The surface this binder covers is mostly helical, with a stretch of strand and loop at one side, and it mixes exposed hydrophobic side chains with charged ones. It belongs to a Fur family ferric uptake regulator from Actinomycetota, possibly a single domain of that protein. Every structure and every effect described here is computed rather than measured.

Target sequence: MQRMTRQRIAVTSLMESLDDFRSAQQLHDDLKERGDAVGLATVYRTLQSLADSGIVDVLRIEDENVYRMCKRTGHHHHLVCRNCGTTEELAGLEVEDWAKKIAREHGFVEVDHTLELFGLCANCAAE

Starting binder, 84 residues: QPFRFRALERYYLRRLGGRSARRMRDLFQVFEEMLEEDDEEEEEAIEAAALIAQNFTPEEQRVYEEMLRFVREYKRERRRRRQQ

Here is the predicted structure of the unmutated complex.
């Protein structure tokens, strides 16, 4: 039953306006600031549905999931600030070449990978 | 009673510390929403709580189950009083 179509649109619309990964609580706070009366339970369920459908990316930072609209490009490599969630997309061409070489050397085919780097951005490091 | 729920929330958040506290805080907020909502939305809150509780430690799982029982008993008592 699609009882949350209006609420799903509110969550999706907010996330389309953002570039950074956000937790469910941060997204809930953002929705309240926009005047959207969406409960935290609804936010969690909506994010899970969007992640299951491949519409949002999910990363785990310090035992908490953070979410962002999936950019429609190939492999996604990210550099993420542990403190504020600022995210840079990486063009990891050398890692791609290394992965292909290793796979060929070991006779593997249909190889896939993921890569996320976590650290502190300059602003957070200066605190 | 919402006041007793807040006392339980504070007690457990102090015990669990920083990292566990974030997920546990979200769980308590979902349960608070369930206390304020009608029965039709209770199922949504239960499903959200289960998502938050994924991969909880045994201690965190016990807190989750204890809070769920508390909320369900509160709502049962509330319905009973409205019939009187």
């Amino acid at each position: 039953m699609q009882r949350m179509t209006r609420q799903r649109i509110a969550v999706t619309s907010l996330m389309e306006s953002l570039d950074d990964f956000r937790s469910a609580q941060q997204l809930h706070d953002d929705l309240k600031e926009r005047g959207d009366a969406v409960g935290l339970a609804t936010v969690y369920r909506t994010l899970q549905s969007l992640a299951d459908s491949g519409i949002v990316d999910v990363l785990r930072i310090e035992d908490e999931n953070v979410y962002r609209m999936c950019k429609r490009t190939g492999h996604h490599h990210h550099l993420v600030c542990r403190n504020c969630g600022t995210t840079e997309e990486l063009a990891g061409l050398e890692v791609e070449d290394w992965a292909k070489k290793i796979a060929r050397e070991h006779g593997f085919v249909e190889v896939d990978h993921t890569l996320e780097l976590f650290g502190l951005c300059a602003n957070c490091a200066a605190e | 009673q919402p006041f007793r729920f807040r006392a339980l929330e504070r007690y457990y958040l102090r015990r669990l510390g920083g990292r566990s506290a974030r997920r546990m805080r979200d769980l308590f907020q979902v349960f608070e929403e369930m206390l304020e909502e009608d029965d039709e939305e209770e199922e949504e809150a239960i499903e959200a709580a289960a998502l938050i509780a994924q991969n909880f430690t045994p201690e965190e799982q016990r807190v989750y189950e204890e809070m769920l029982r508390f909320v369900r008993e509160y709502k049962r008592e509330r319905r009973r009083r409205r019939q009187q």

The binder's second and third helices face the target. Each round mutates the parent sequence, meaning the best design so far. Mutated residues always belong to the binder, and the residues they touch belong to the target.

Round 1 changes leucine 51 to isoleucine, where the third helix meets the target's Gln48. It also changes aspartate 39 to glycine, phenylalanine 56 to tyrosine and glutamate 77 to arginine, all without steady target contacts. Together these mutations are predicted to strengthen binding, and they carry forward. Ile51 keeps Gln48 and adds the target's Tyr44. Its branched shape may fit the aromatic ring better, though the other mutations could contribute.

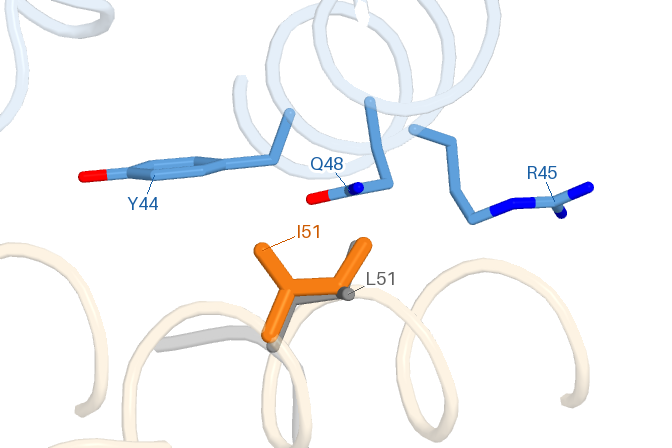
Leucine 51 to isoleucine beside target Tyr44, Arg45 and Gln48, with the old side chain gray, the new one orange and target residues blue. These views use one predicted model apiece and draw its polar contacts as dashes; the text follows the consensus of the predictions, so the two can differ.

Round 2 changes glutamate 42 to aspartate and glutamine 54 to arginine, neither a contact residue, and asparagine 55 to histidine, where the asparagine grazes the target's Arg60. Predicted binding drops, so the parent stays. His55 rests against Arg60 and Arg54 brushes Gln48, while the binder's Glu44 loses the target's Ala41. These small shifts do not identify a cause.

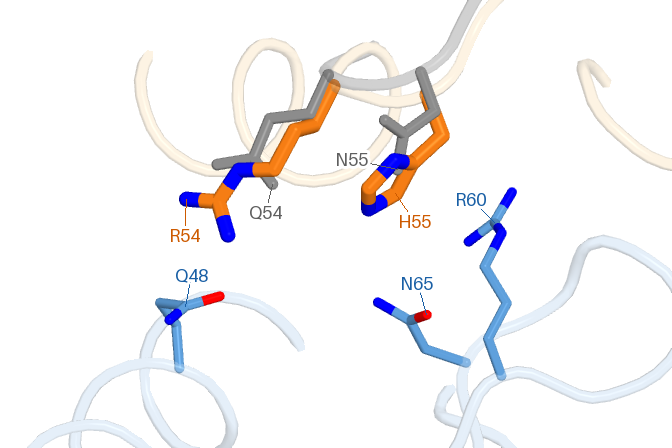
Asparagine 55 to histidine and glutamine 54 to arginine near target Gln48, Arg60 and Asn65.

Round 3 changes glutamine 29 to methionine, glutamate 41 to isoleucine and glutamate 44 to glutamine. Gln29 lies against the target's Leu40, Glu41 pairs with Arg3, and Glu44 touches Ala41 and Arg45 while hydrogen bonding to Thr42. The variant is predicted to fall far below the parent. Met29 keeps Leu40, but Ile41 loses the salt bridge, Gln44 retains only Arg45, and the binder's Ile51 slips off Tyr44. Removing two negative charges near target arginines is a plausible cause.

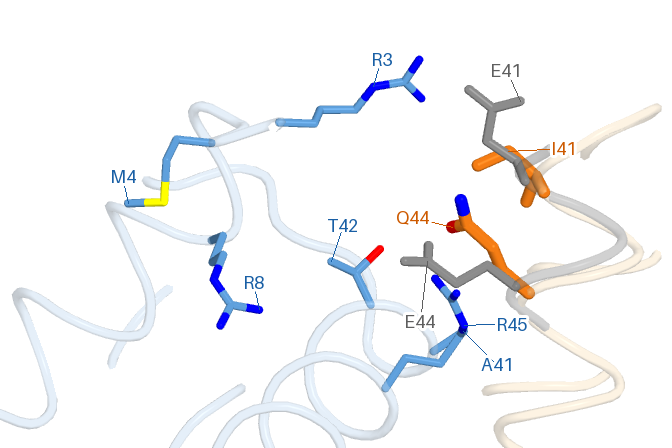
Glutamate 44 to glutamine and glutamate 41 to isoleucine near target Arg3, Ala41, Thr42 and Arg45.

Round 4 changes glutamate 40 to glutamine, glutamate 41 to aspartate and alanine 48 to threonine. The loop residues Glu40 and Glu41 respectively skim the target's Met1 and Met4 and pair with its Arg3, while Ala48 sits against its Ala41. For this binder, the set is expected to hinder binding severely. No reliable complex emerges, so new contacts cannot be read. Threonine may be too bulky where two alanines meet.

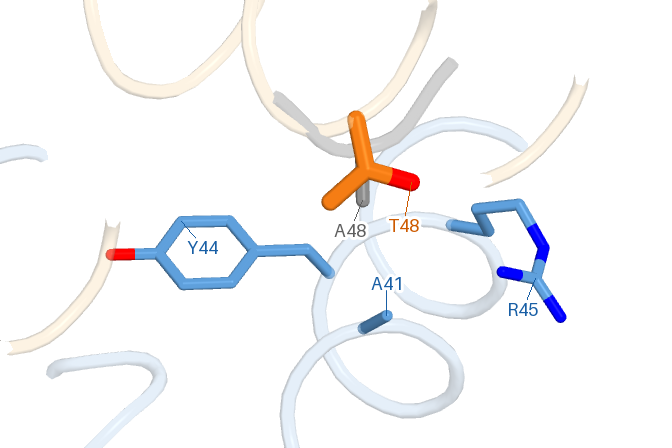
Alanine 48 to threonine beside target Ala41, Tyr44 and Arg45.

Round 5 changes arginine 23 to methionine, aspartate 26 to glutamate, glutamine 29 to glycine and isoleucine 52 to valine. Arg23 pairs with the target's Asp63 but lies near its Arg60. Asp26 and Gln29 cover Leu40, and Asp26 and Ile52 contact Tyr44, the aspartate through a hydrogen bond. Modelled binding worsens greatly, and the binder's placement becomes uncertain. Lengthening the aspartate may misalign that bond, while glycine and valine offer less packing surface.

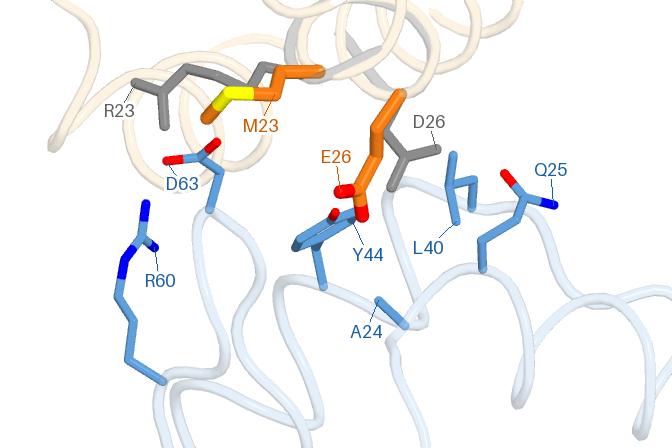
Aspartate 26 to glutamate and arginine 23 to methionine, overlaid on the parent's pose near target Leu40, Tyr44, Arg60 and Asp63.

Round 6 changes arginine 4 to glutamate and arginine 80 to alanine, both clear of the target, and asparagine 55 to histidine, at the loop position grazing Arg60. The combination is predicted to strengthen binding and becomes the parent sequence. His55 lies against Arg60, offering it a flat ring. Histidine does this in round 2 as well, so that loss probably came from its companions. Here, lowering the binder's positive charge may also help.

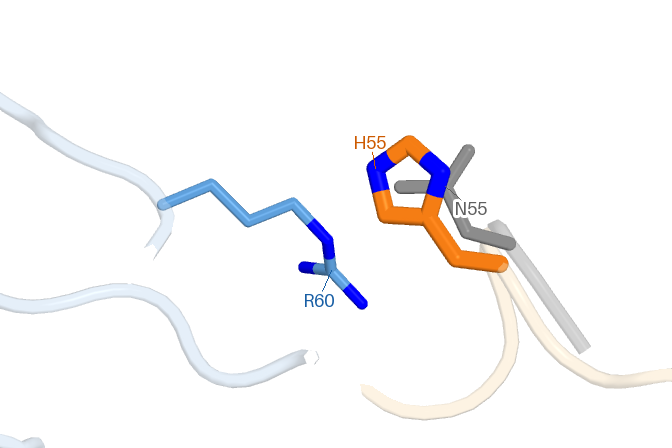
Asparagine 55 to histidine beside target Arg60.

Round 7 changes arginine 23 to lysine, glutamate 33 to valine, glutamate 40 to leucine and glutamate 44 to asparagine. Arg23 touches the target's Asp63, and Glu40 skims Met1 and Met4. Glu33 hydrogen bonds to the backbone of Leu40 and Ala41, while Glu44 now pairs with Arg8 and contacts Met4, Ala41, Thr42 and Arg45. Predicted binding drops steeply, with no dependable pose. Valine's side chain cannot accept hydrogen bonds, and losing three acids probably suits this basic region poorly.

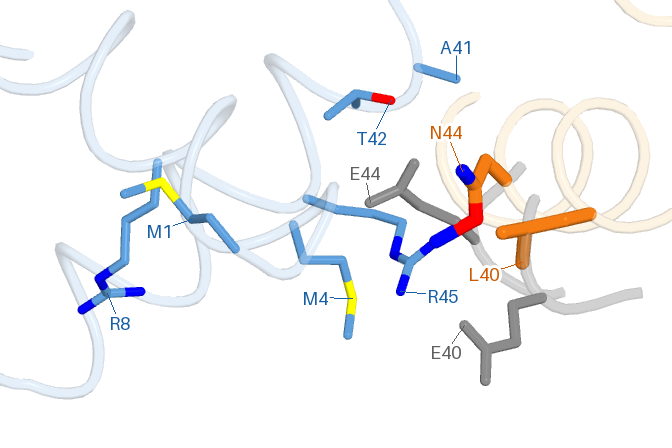
Glutamate 44 to asparagine and glutamate 40 to leucine near target Met4, Arg8, Thr42 and Arg45.

Round 8 changes glutamine 29 to glutamate, glutamate 33 to isoleucine, glutamate 41 to proline and isoleucine 52 to leucine. The old residues touch, in order, the target's Leu40, the Gly39 to Ala41 segment, Met4 and Tyr44. With these in place, the binder is predicted to underperform the parent badly and finds no settled position. Backbone NH groups at the start of a helix need acceptors, which Glu33 can supply and isoleucine cannot, so this is one likely cost.

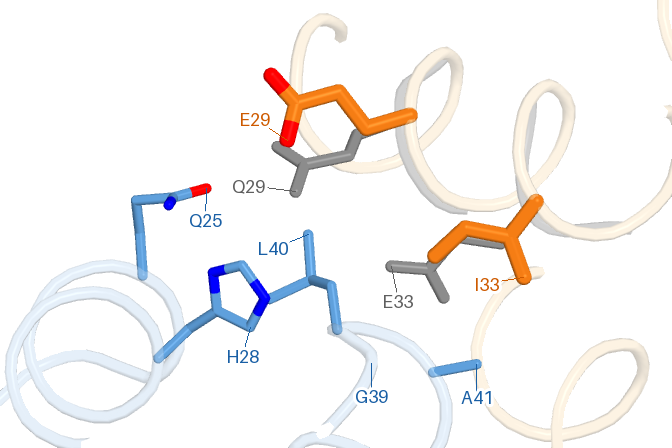
Glutamate 33 to isoleucine and glutamine 29 to glutamate, overlaid on the parent's pose near target Gly39, Leu40 and Ala41.

Round 9 changes arginine 23 to tyrosine, glutamate 47 to tryptophan and alanine 48 to glutamine. Arg23 touches the target's Asp63, Glu47 forms a salt bridge with Arg45, and Ala48 meets Ala41. The trio is expected to hinder binding heavily, and the complex is too uncertain to inspect. Tryptophan gives up the charge pair, and glutamine may crowd a tight junction.

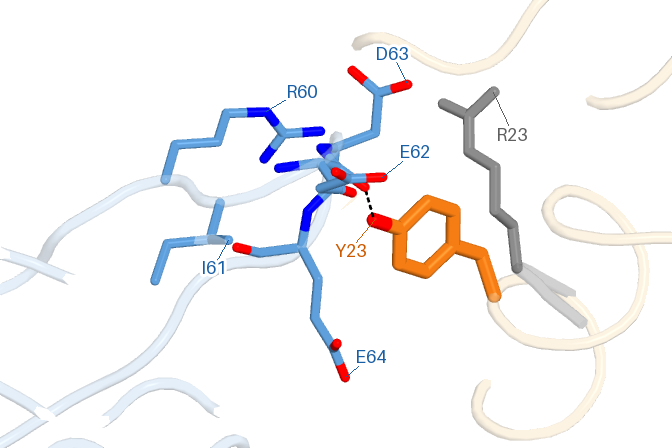
Arginine 23 to tyrosine near target Arg60, Glu62, Asp63 and Glu64.

Round 10 changes arginine 19 to glutamine, glutamate 47 to aspartate and alanine 48 to glycine. Arg19 and Glu47 form salt bridges with the target's Asp63 and Arg45, respectively, and Ala48 contacts Ala41. Modelled binding becomes much worse, without a trustworthy pose. Glutamine removes a complementary charge, while glycine loses a packing methyl group and may loosen the helix.

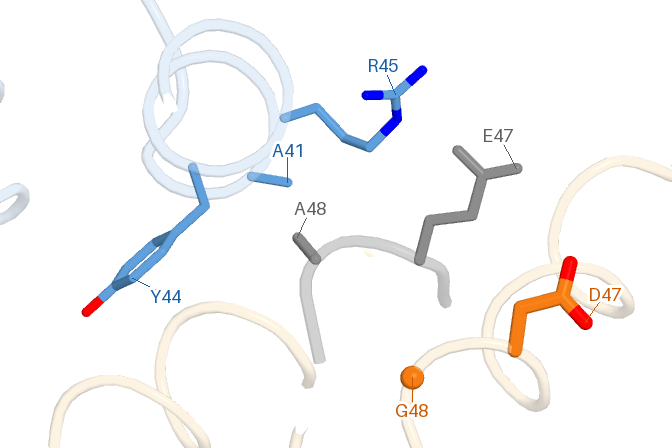
Glutamate 47 to aspartate and alanine 48 to glycine, overlaid on the parent's pose beside target Ala41, Tyr44 and Arg45.

Round 11 changes aspartate 26 to asparagine, glutamate 40 to aspartate and alanine 45 to arginine. Asp26 touches the target's Leu40 and hydrogen bonds to Tyr44, Glu40 skims Met1 and Met4, and Ala45 just reaches Ala41. These mutations are predicted to weaken binding greatly, leaving the arrangement unresolved. Asparagine is a weaker acceptor than aspartate, and the new arginine may be repelled by the target's own arginines.

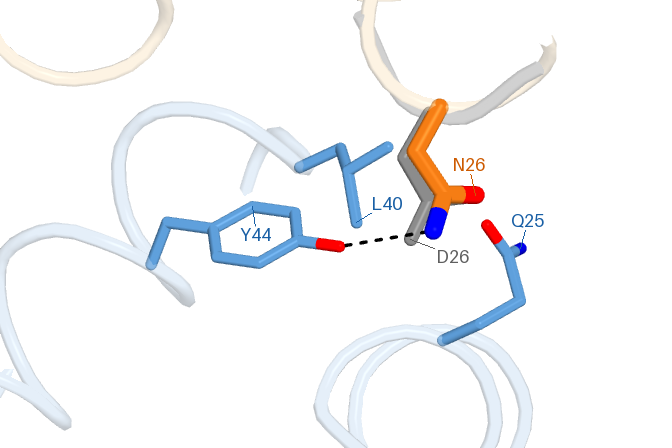
Aspartate 26 to asparagine beside target Gln25, Leu40 and Tyr44.

Round 12 changes valine 30 to proline, glutamate 33 to aspartate, glutamate 40 to arginine and isoleucine 51 to valine. Val30 and Glu33 engage the target's Leu40 and Ala41, Glu40 skims Met1 and Met4, and Ile51 spans Tyr44, Arg45 and Gln48. Predicted binding falls sharply, and no convincing pose remains. Proline probably disrupts the second helix, and aspartate may be too short to reach the target backbone.

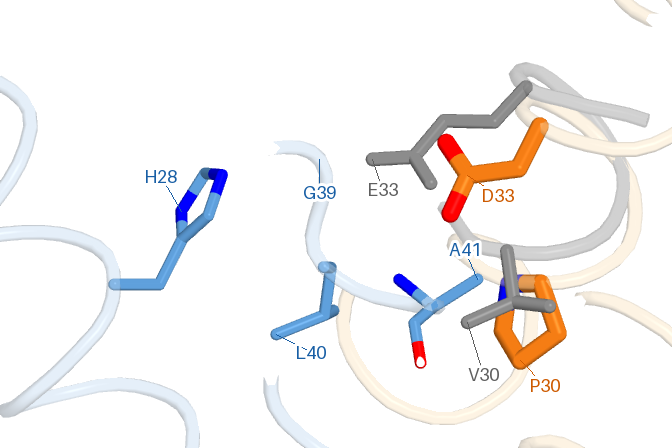
Glutamate 33 to aspartate and valine 30 to proline, overlaid on the parent's pose near target Gly39, Leu40 and Ala41.

Round 13 changes valine 30 to serine, glutamate 40 to leucine, glutamate 47 to leucine and isoleucine 51 to threonine. Val30 covers the target's Leu40 and Ala41, Glu40 brushes Met1 and Met4, Glu47 pairs with Arg45, and Ile51 touches Tyr44, Arg45 and Gln48. The variant is predicted to trail the parent by far and cannot be placed reliably. The chemistry seems reversed, with hydroxyls at hydrophobic contacts and a hydrocarbon facing an arginine.

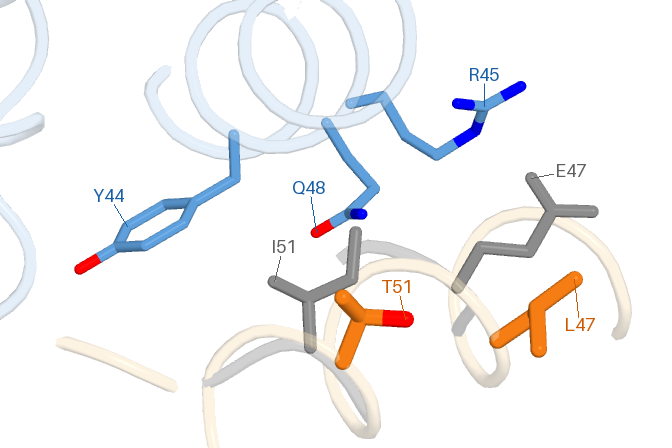
Isoleucine 51 to threonine and glutamate 47 to leucine, overlaid on the parent's pose beside target Tyr44, Arg45 and Gln48.

Round 14 changes arginine 23 to alanine, alanine 45 to tyrosine and glutamate 65 to alanine. Arg23 touches the target's Asp63 but sits near the like-charged Arg60, Ala45 just reaches Ala41, and Glu65 has no steady contact. The set is expected to help binding, and it becomes the parent sequence. Tyr45 packs against Ala41, Ala23 withdraws from the target, and the binder's Glu44 stops packing on Thr42. Added packing and reduced repulsion could each explain the gain.

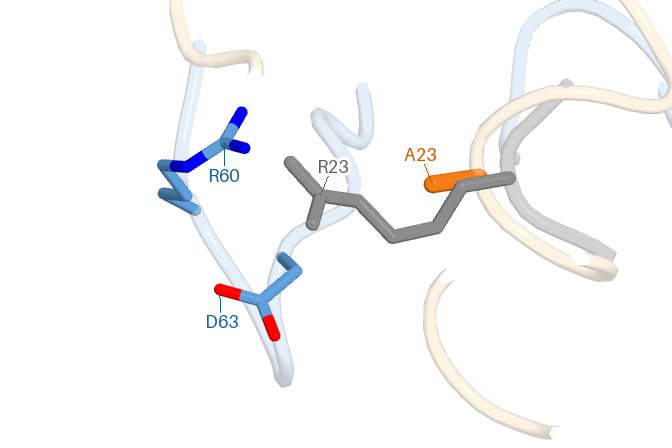
Arginine 23 to alanine near target Arg60 and Asp63.

Round 15 changes glutamate 33 to lysine, glutamate 44 to aspartate and glutamate 47 to leucine. Glu33 binds the target backbone at Leu40 and Ala41, Glu44 now pairs with Arg3 and touches Arg45, and Glu47 pairs with Arg45. Modelled binding deteriorates greatly, with no credible complex. Reversing, shortening and removing these acids probably undermines several polar anchors at once.

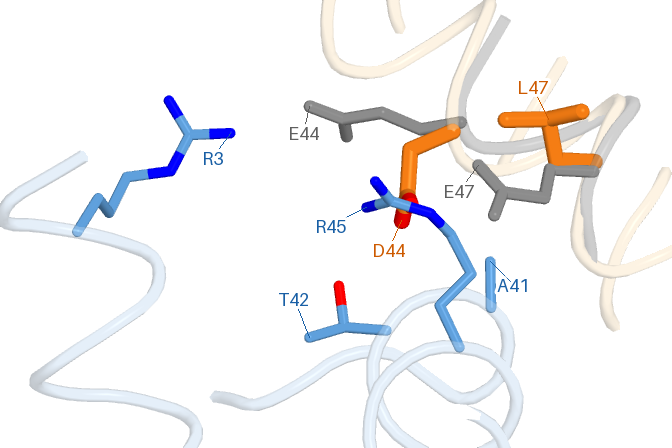
Glutamate 44 to aspartate and glutamate 47 to leucine near target Arg3, Thr42 and Arg45.

Round 16 changes tyrosine 45 to methionine, isoleucine 52 to leucine and histidine 55 to tryptophan. These residues touch the target's Ala41, Tyr44 and Arg60, respectively, with His55 now also making a hydrogen bond. The mutations are predicted to weaken binding greatly. Each replacement keeps its partner, but that hydrogen bond disappears, the binder's Glu33 stops packing against Gly39 and Leu40, and its Ile51 leaves Tyr44. Altered side-chain shapes may shift the whole fit.

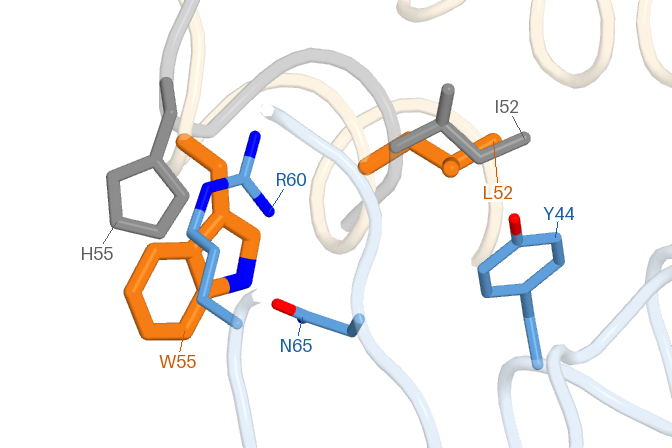
Histidine 55 to tryptophan and isoleucine 52 to leucine near target Tyr44, Arg60 and Asn65.

Round 17 changes arginine 22 to lysine, glutamine 29 to methionine, glutamate 47 to aspartate and alanine 48 to serine. Arg22 has no steady contact, and the others meet the target's Leu40, Arg45 and Ala41, respectively. Predicted binding drops, so the parent stays. Met29 keeps Leu40, Asp47 keeps the salt bridge, and Ser48 adds a hydrogen bond to the Ala41 backbone. However, neither Asp47 nor the binder's Ile51 packs against Arg45, a loss that may outweigh the new bond and small contact gains elsewhere.

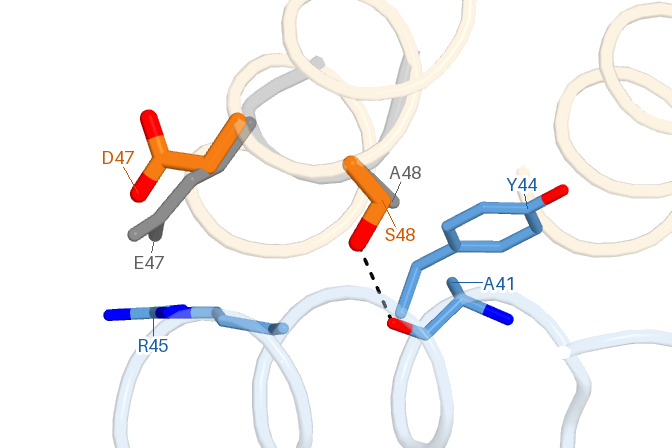
Alanine 48 to serine and glutamate 47 to aspartate beside target Ala41, Tyr44 and Arg45.

Round 18 changes arginine 22 to lysine, valine 30 to lysine, glutamate 44 to alanine and isoleucine 51 to leucine. Arg22 is free of steady contacts, Val30 covers the target's Leu40 and Ala41, Glu44 pairs with Arg3, and Ile51 spans Tyr44, Arg45 and Gln48. The binder is predicted to underperform the parent severely, and its position is uncertain. Since the starting design accommodates Leu51, the likelier causes are a charge on the hydrophobic patch and the lost acid.

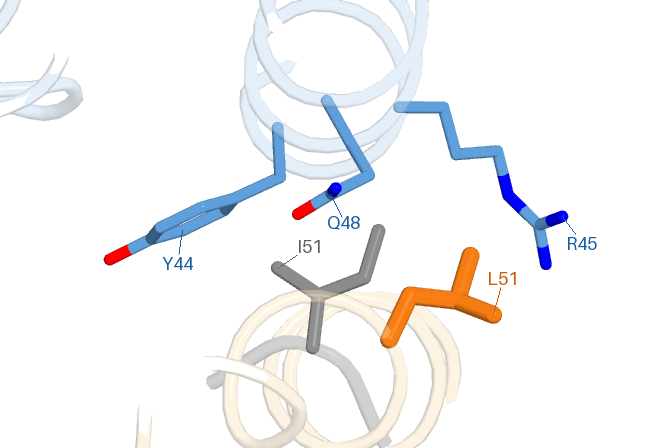
Isoleucine 51 to leucine beside target Tyr44, Arg45 and Gln48.

Round 19 changes glutamate 44 to phenylalanine, tyrosine 45 to leucine and isoleucine 52 to methionine. Glu44 engages the target's Arg3 and Arg45, Tyr45 touches Ala41, and Ile52 touches Tyr44. These mutations are expected to hinder binding heavily, and no reliable pose results. Phenylalanine cannot replace the salt bridge, and the other two may disturb the packing.

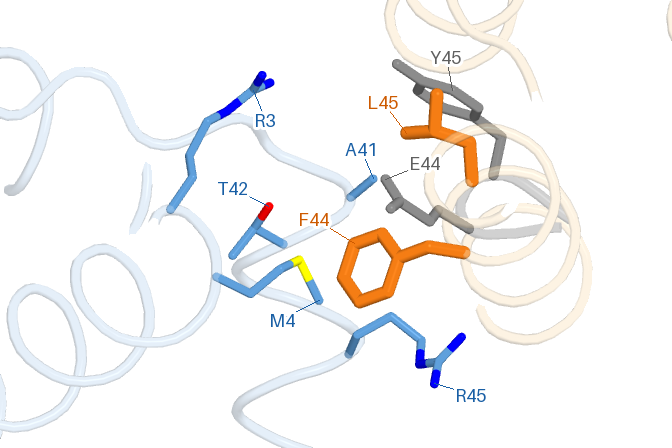
Glutamate 44 to phenylalanine and tyrosine 45 to leucine near target Arg3, Ala41 and Arg45.

The best design is the one from round 14, which also carries the mutations of rounds 1 and 6. It is predicted to bind far better than the starting design, and its modelled interface is confident.

Final binder sequence: QPFEFRALERYYLRRLGGRSARAMRDLFQVFEEMLEEDGEEEEEYIEAAAIIAQHYTPEEQRVYAEMLRFVREYKRRRRARRQQ

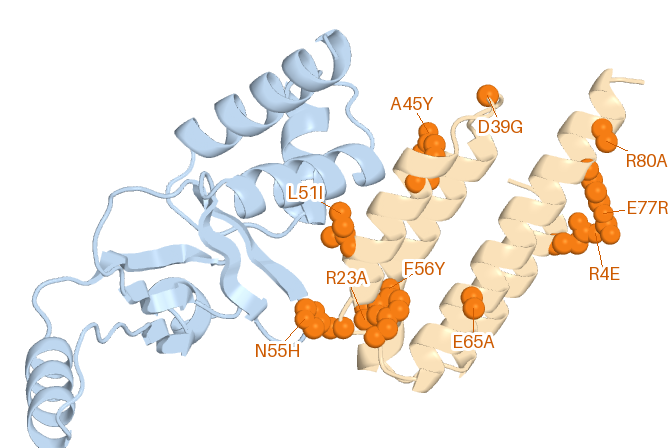
The whole final complex, with the target pale blue, the binder pale orange and side chains that differ from the start as orange spheres.

What does this target want? Because every round changes several residues, the preferences are inferences. The predictions favor close packing over the target's Leu40, Ala41 and Tyr44, supplied by the binder's Gln29, Val30, Tyr45, Ile51 and Ile52, with a small alanine at position 48. They favor acids of the right length around this patch: Asp26 for the target's Tyr44 hydroxyl, Glu33 for its exposed backbone, and Glu44 and Glu47 for its arginines. At the edge, they favor the binder's Arg19 opposite the target's Asp63, His55 against Arg60, and a small neutral residue at binder position 23.

The predictions disfavor designs that neutralize or resize those acids, put polar residues or proline at binder position 30, or replace its Ala48. Even swaps among hydrophobic side chains call for caution, since the modelled fit appears to depend on shape as much as on chemical class.